A tyrosine on a loop of the human ADAMTS7 disintegrin domain marked the site addressed by this antibody Fv. Just along the chain lay a pair of acidic residues, and two short strands joined by a turn completed the surface.

Target sequence: VPPGVLYDVSHQCRLQYGAYSAFCEDMDNVCHTLWCSVGTTCHSKLDAAVDGTRCGENKWCLSGECVPVGFRPEAV

Starting Fv: VH: QVQLQESGAGLVKPSETLSLTCGVAGGSMRNAYLSWIRQPPGKGLEWIGEIISSKRTNYNPSLKSRVTISVDTSKSQFSLKLSSVTAADTAVYYCARFKISIGNEPPGVYWGQGTLVTVSS VL: DIQMTQSPSILSASVGDRVTITCRASQSVSKYLAWYQQKPGKAPTLVIYDATKLHSGVPSRFSGTESGTEFTLTISSLQPDDFATYYCQQLLSSPRTFGQGTKLEIK

In silico complex, binder last:
């Protein structure tokens, strides 16, 4: 099970920026760059949300791309 | 322009639940802390709590056991419930939207006009 | 919890005076400090955001400074419209605490 199934964007933000950070919605591709609040401003450390993170209806992140849930490339 | 408006009963009996709703018009509830703040007559502002992402709440520890904040996204509303009220809970109650800014855009805050809730026997 | 200690509680001044109101945070709040003006019977209105930045439409006689955990709001030449109560608020973390307020009164 990819970690993003267990740890959503809100949890990932809290792990990176502390207990009061929230996910910043409506940013560009979350599978490429995770954006989180610090105070009243959105920040990024320029890294992606983890694999398994929801990125659309019935889609999740896999290796930086937003793909259908259950997509399994041969190399993985 | 984003506009916020509080509604709910202005008189609540002791030991009952204070219930208020804030309607949000002219803007999204996303990327914002949707907050309740109160001010007893003649006194300062007290932060009650917030909700973000329609589910995650943070409450003032002094009120945490009695406070529930929730969102109804279909109605563009968020709500406050404060249980077991006493005369000490008499205050003007404000809803507010604290925008989380992106890039160089300034953060912003929009306040409702406030509604007095009196707790009286 | 981050405590915000605001001083003075009451400030008496005359039109034209330079006045300064101070907030001290019990720990770092970075730039996430706002100043509000509140007139009787009205909701607070934003004056300064990010400790030093003037909100749109606020007169340039208002300014904010930050030094460590100490924040100031200064009105360089007080006008009749400026008599109000002022609050600081830290916005770094929950609870998003307010200072106790400063009532700015006409002398």
């Amino acid at each position: 099970v990819p970690p993003g199934v267990l740890y959503d964007v809100s949890h990932q933000c809290r792990l990176q920026y502390g207990a009061y950070s929230a996910f910043c919605e409506d940013m560009d591709n979350v599978c490429h760059t995770l954006w989180c609040s610090v105070g009243t401003t959105c920040h990024s450390k320029l890294d992606a949300a983890v694999d398994g993170t929801r990125c659309g209806e019935n889609k999740w992140c896999l290796s930086g791309e937003c793909v259908p849930v259950g997509f399994r490339p041969e190399a993985v | 322009q984003v506009q916020l408006q509080e509604s709910g009963a202005g008189l609540v009996k002791p030991s009952e639940t204070l219930s208020l709703t804030c309607g949000v018009a002219g803007g999204s509830m996303r990327n914002a802390y949707l907050s309740w703040i109160r001010q007893p007559p003649g006194k300062g502002l007290e932060w009650i709590g917030e909700i973000i992402s329609s589910k995650r709440t943070n409450y003032n520890p002094s009120l945490k056991s009695r406070v529930t904040i929730s969102v109804d996204t279909s109605k563009s509303q968020f709500s406050l419930k404060l249980s077991s009220v006493t005369a000490a809970d008499t205050a003007v109650y404000y809803c507010a939207r604290f925008k989380i800014s992106i890039g160089n855009e300034p953060p912003g805050v929009y306040w409702g006009q406030g509604t007095l809730v009196t707790v009286s026997s | 919890d981050i405590q915000m200690t605001q001083s003075p509680s009451i400030l008496s001044a005359s039109v034209g005076d330079r006045v300064t109101i101070t907030c001290r945070a019990s720990q770092s709040v970075s730039k996430y400090l706002a100043w509000y003006q509140q007139k009787p019977g009205k909701a607070p209105t934003l004056v300064i955001y990010d400790a030093t930045k003037l909100h749109s439409g606020v007169p340039s006689r208002f300014s904010g400074t930050e030094s460590g955990t100490e924040f100031t709001l200064t009105i360089s030449s007080l006008q009749p419209d400026d008599f109000a109560t002022y609050y600081c608020q830290q916005l770094l973390s929950s609870p998003r605490t307010f200072g106790q307020g400063t009532k700015l009164e006409i002398k």

Binder residues carry the prefix H: (heavy) or L: (light), target residues carry none, and numbering is sequential along each chain. Every structure and binding effect was computed rather than measured. Each mutant was made from the template, the best design up to that point.

The first substitution was S to Y at position H:101, in CDR-H3, where the serine paired its backbone with those of T40 and C42. In the prediction, this mutant seemed to bind less strongly than the template. The tyrosine kept the pairing and lay against T40 and T41, but an additional hydrogen bond to T40 disappeared and H:I102 left C42. A small side chain may have fitted this strand edge better.

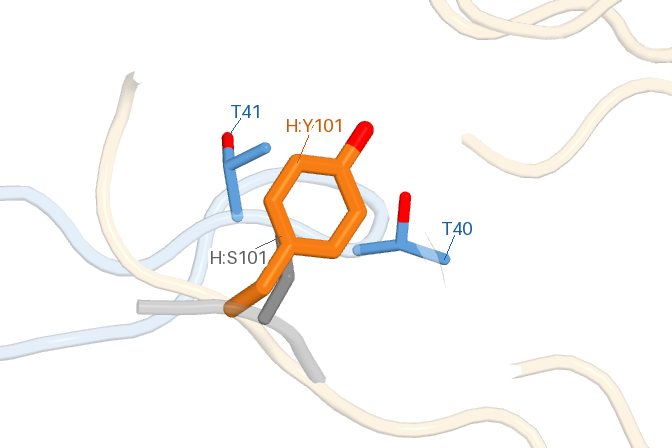
S to Y at H:101 beside T40 and T41, with the old side chain gray, the new one orange and target residues blue. Each close-up shows one of several predicted models, with close polar atoms joined by dashes; only those that persist from model to model count as bonds in the text.

In CDR-L3, L to T at position L:92 was combined with R to S at position L:96. The leucine had grazed V38 and G39, the arginine Y20 and G39. Under these substitutions, predicted affinity fell sharply. No reliable pose emerged, so the cause remained unclear.

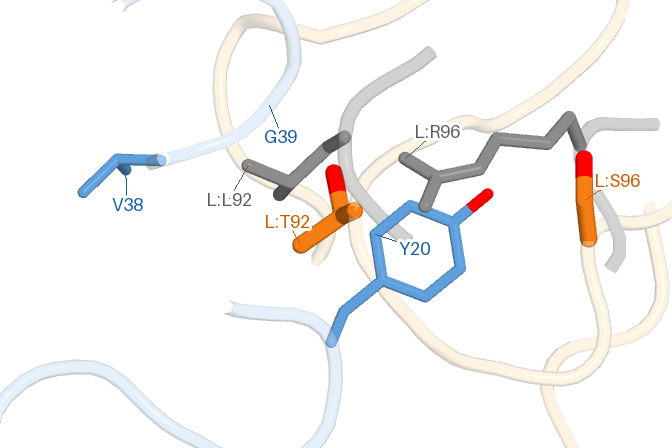
L to T at L:92 and R to S at L:96, with Y20, V38 and G39.

N to K at position H:31 came with S to Y at position L:94. The asparagine, in CDR-H1, had touched C24 and E25 and hydrogen-bonded to the E25 backbone, while the serine had rested on Y20. Modelled binding went down. The pose was too uncertain to implicate either substitution.

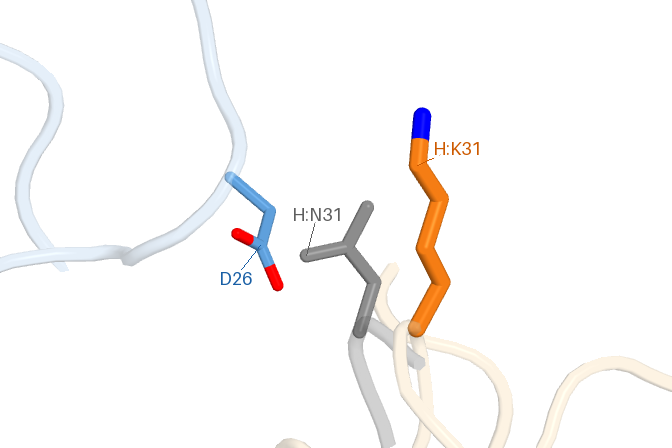
N to K at H:31 near D26, with the old binder laid onto the new pose.

N to Y at position H:31 replaced the same asparagine beside C24 and E25. Swapping in tyrosine left an about equally good predicted binder. The new residue lay against D26 and formed a backbone hydrogen bond with it. Meanwhile H:R30 lost its salt bridge to E25 and H:Y33 traded bonds to Y20 and S37 for one to G39, so gains and losses perhaps cancelled.

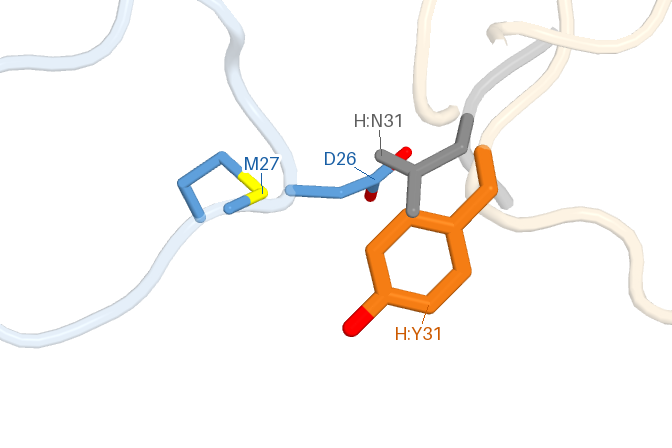
N to Y at H:31 near D26 and M27, with the old binder laid onto the new pose.

Y to F at position L:32, in CDR-L1, altered a residue that touched V38 and G39 and hydrogen-bonded to the target's H43 and V38 backbone. The mutant appeared in the model to bind about as strongly as the template. Phenylalanine lost both bonds but extended its contact to T40 and T41, suggesting that packing could stand in for the hydroxyl.

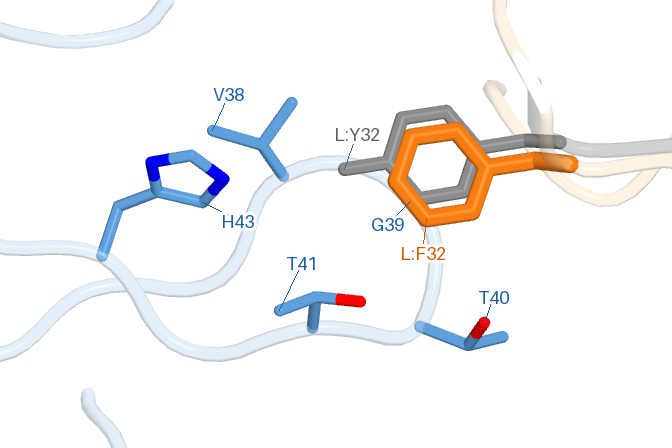
Y to F at L:32, with target residues V38, G39, T40, T41 and H43.

L to K at position L:92 put a charge where leucine had brushed V38 and G39. Under this substitution, computed affinity moved downward. There was no dependable pose to inspect, though lysine may have been ill suited to that nonpolar patch.

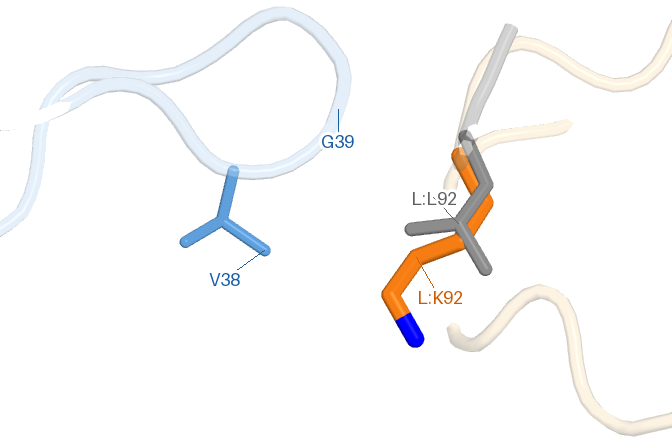
L to K at L:92, with V38 and G39.

R to Y at position H:30 accompanied I to H at position H:100. The arginine had formed salt bridges with E25 and D26, and the isoleucine had lain against S37, T40, T41 and C42. Predicted binding stayed roughly put, and the starting design remained the template. Tyrosine covered both acids, while histidine kept only T40 and C42. New contacts, including a hydrogen bond from H:S53 to E25, may have offset the losses.

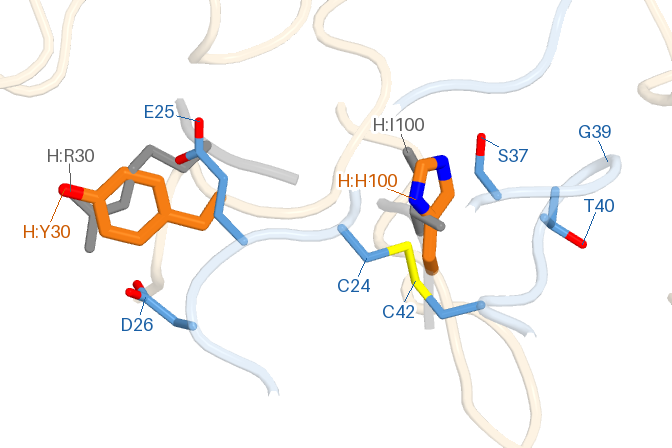
R to Y at H:30 and I to H at H:100, with target residues including E25, D26, T40 and C42.

N to F at position H:31 was paired with I to F at position H:52, in CDR-H2. The asparagine had contacted C24 and E25, the isoleucine A22. Swapping in both rings made a stronger predicted binder, which became the template. H:F31 lay on D26 and M27 with a backbone hydrogen bond to D26, and H:F52 met C24 and E25. H:R30 and H:S53 also gained hydrogen bonds to D26, although the former lost its E25 salt bridge. Closer engagement of D26 and the nonpolar M27 plausibly helped, but neither substitution could be credited alone.

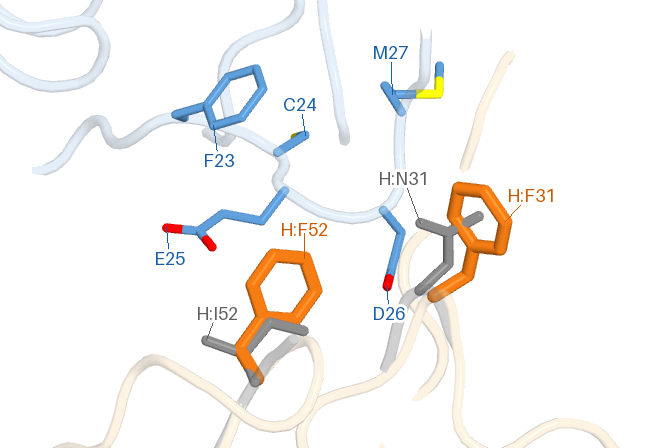
N to F at H:31 and I to F at H:52 beside F23 through M27, with the old binder laid onto the new pose.

Next came S to R at position H:53 with R to K at position H:56. The serine had touched E25 and hydrogen-bonded to D26; the arginine had bonded to the F23 backbone and formed a salt bridge with E25. Computed binding went down, and no trustworthy pose was found. Near these acids, side-chain geometry may have mattered more than added positive charge.

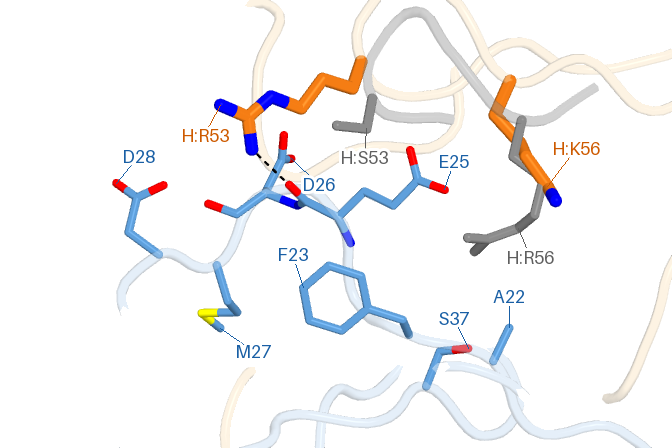
S to R at H:53 and R to K at H:56, with target residues including F23, E25 and D26.

S to A at position L:93 removed a hydroxyl from a residue resting on Y20. Under this substitution, predicted affinity moved upward, and the alanine was carried forward. The contacts were unchanged and offered no explanation, although a methyl group may have been cheaper to bury against the ring.

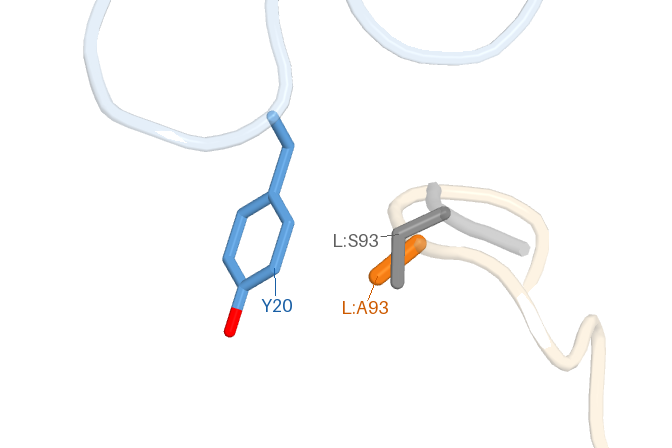
S to A at L:93, with Y20.

S to E at position H:53 was joined by K to G at position H:55. The serine had contacted E25 and D26, whereas the lysine scarcely reached E25. Modelled binding stayed about level, and the template was kept. Glutamate sat near the like charge of D26, and glycine made no lasting contact. A new hydrogen bond from H:S54 to E25 possibly compensated.

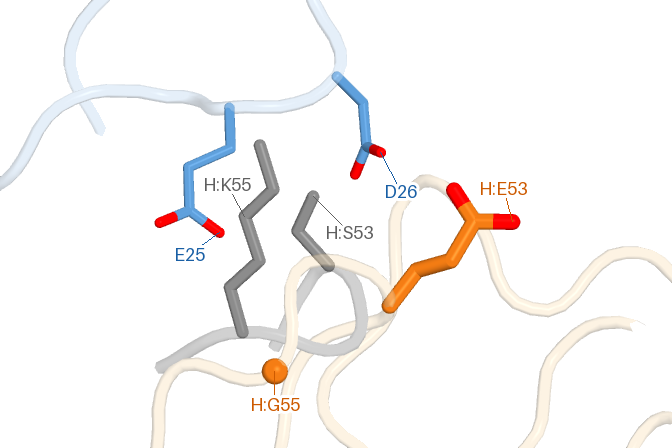
S to E at H:53 and K to G at H:55, with E25 and D26.

I to H at position H:100 returned alongside L to Y at position L:92. In this template the isoleucine touched T40, T41 and C42, and the leucine touched Y20. Swapping in the pair left a much weaker predicted binder. Histidine lost T41, tyrosine reached V38 as well as Y20, and H:F52 left C24. These modest shifts hardly explained the drop, but the earlier tolerance of this histidine cast some suspicion on the tyrosine.

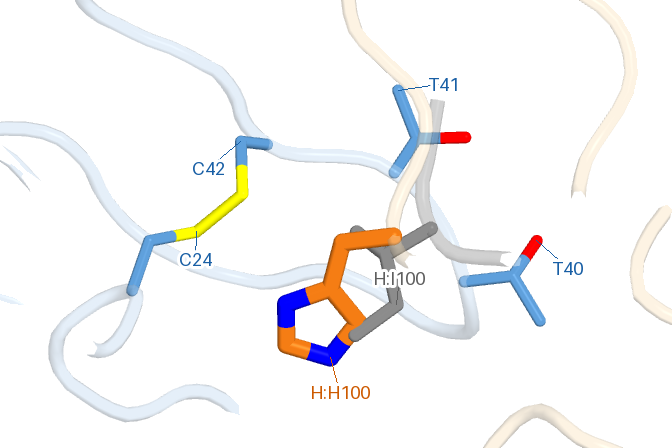
I to H at H:100, with C24, T40, T41 and C42.

S to H at position H:101 was combined with I to L at position H:102. The serine had paired with the T40 and C42 backbones, and the isoleucine had nestled against M27 and W35. By prediction, the mutant seemed to bind less strongly than the template. Histidine kept the pairing and bonded to T41, leucine exchanged M27 for C42, and H:I100 lost T41 and C42. Bulk at H:101 may again have disturbed neighbouring packing, though the leucine could also have contributed.

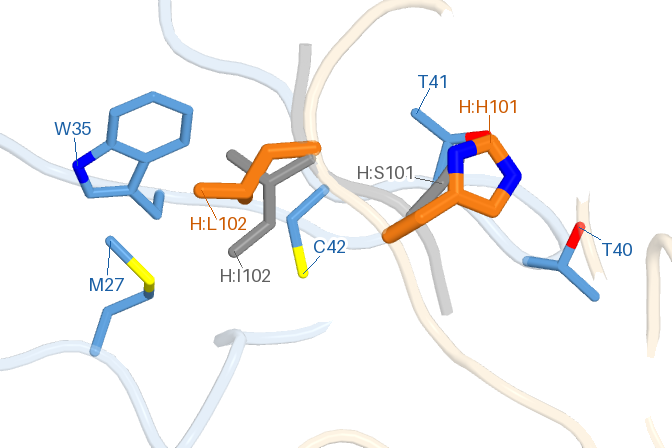
S to H at H:101 and I to L at H:102, with M27, W35, T40, T41 and C42.

F to H at position H:31 changed the ring lying on D26 and M27. Under this substitution, expected affinity declined. Histidine touched the same residues, but H:R30 and H:S53 lost hydrogen bonds to D26. The smaller, more polar ring probably supported that arrangement less well.

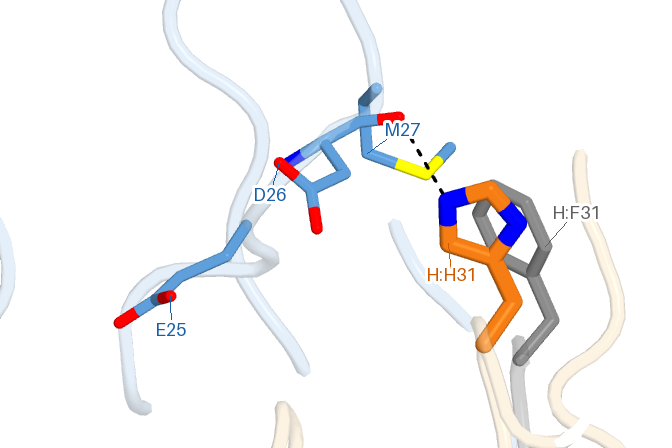
F to H at H:31, with E25, D26 and M27.

F to L at position H:52 removed the ring that met C24 and E25. Predicted binding went up, and the leucine was retained. It made no persistent target contact, and H:I100 lost its packing on T40 through C42, but H:S54 now touched and hydrogen-bonded to E25. The contacts explained the gain poorly; leucine perhaps let CDR-H2 settle more comfortably against that acid.

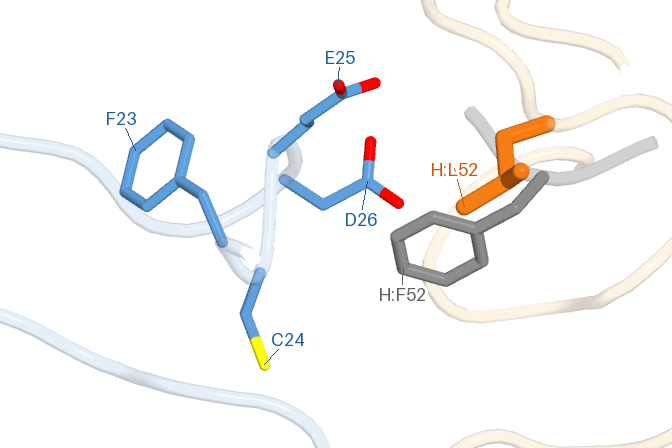
F to L at H:52, with F23, C24, E25 and D26.

This last mutant was the best overall, differing from the start by H:F31, H:L52 and L:A93. It was predicted to bind far better than the starting Fv, with an interface modelled at moderate confidence.

Final Fv: VH: QVQLQESGAGLVKPSETLSLTCGVAGGSMRFAYLSWIRQPPGKGLEWIGEILSSKRTNYNPSLKSRVTISVDTSKSQFSLKLSSVTAADTAVYYCARFKISIGNEPPGVYWGQGTLVTVSS VL: DIQMTQSPSILSASVGDRVTITCRASQSVSKYLAWYQQKPGKAPTLVIYDATKLHSGVPSRFSGTESGTEFTLTISSLQPDDFATYYCQQLLASPRTFGQGTKLEIK

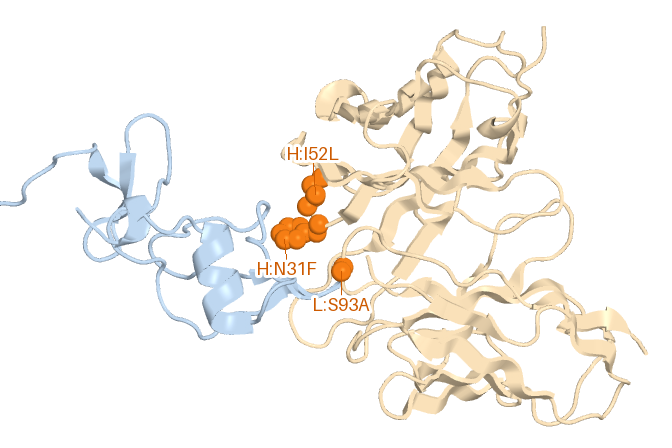
The final complex, with the target pale blue, the binder pale orange and side chains that differ from the start as orange spheres.

At the acidic loop, the predictions favored a nonpolar ring at H:31 against D26 and M27, amid polar partners: H:R30 and H:S53 for D26, and H:S54 and H:R56 for E25. Leucine was preferred to phenylalanine at H:52. Along the strands, they favored a small serine at H:101 pairing with the T40 and C42 backbones, hydrophobic H:I102 against M27 and W35, and an aromatic ring at L:32 over V38 and G39. Beside Y20 they favored nonpolar side chains, leucine at L:92 and alanine at L:93. They disfavored bulky rings at H:101, histidine in place of H:F31, polar or charged replacements at L:92 (only lysine was tested alone), and arginine at H:53 combined with lysine at H:56.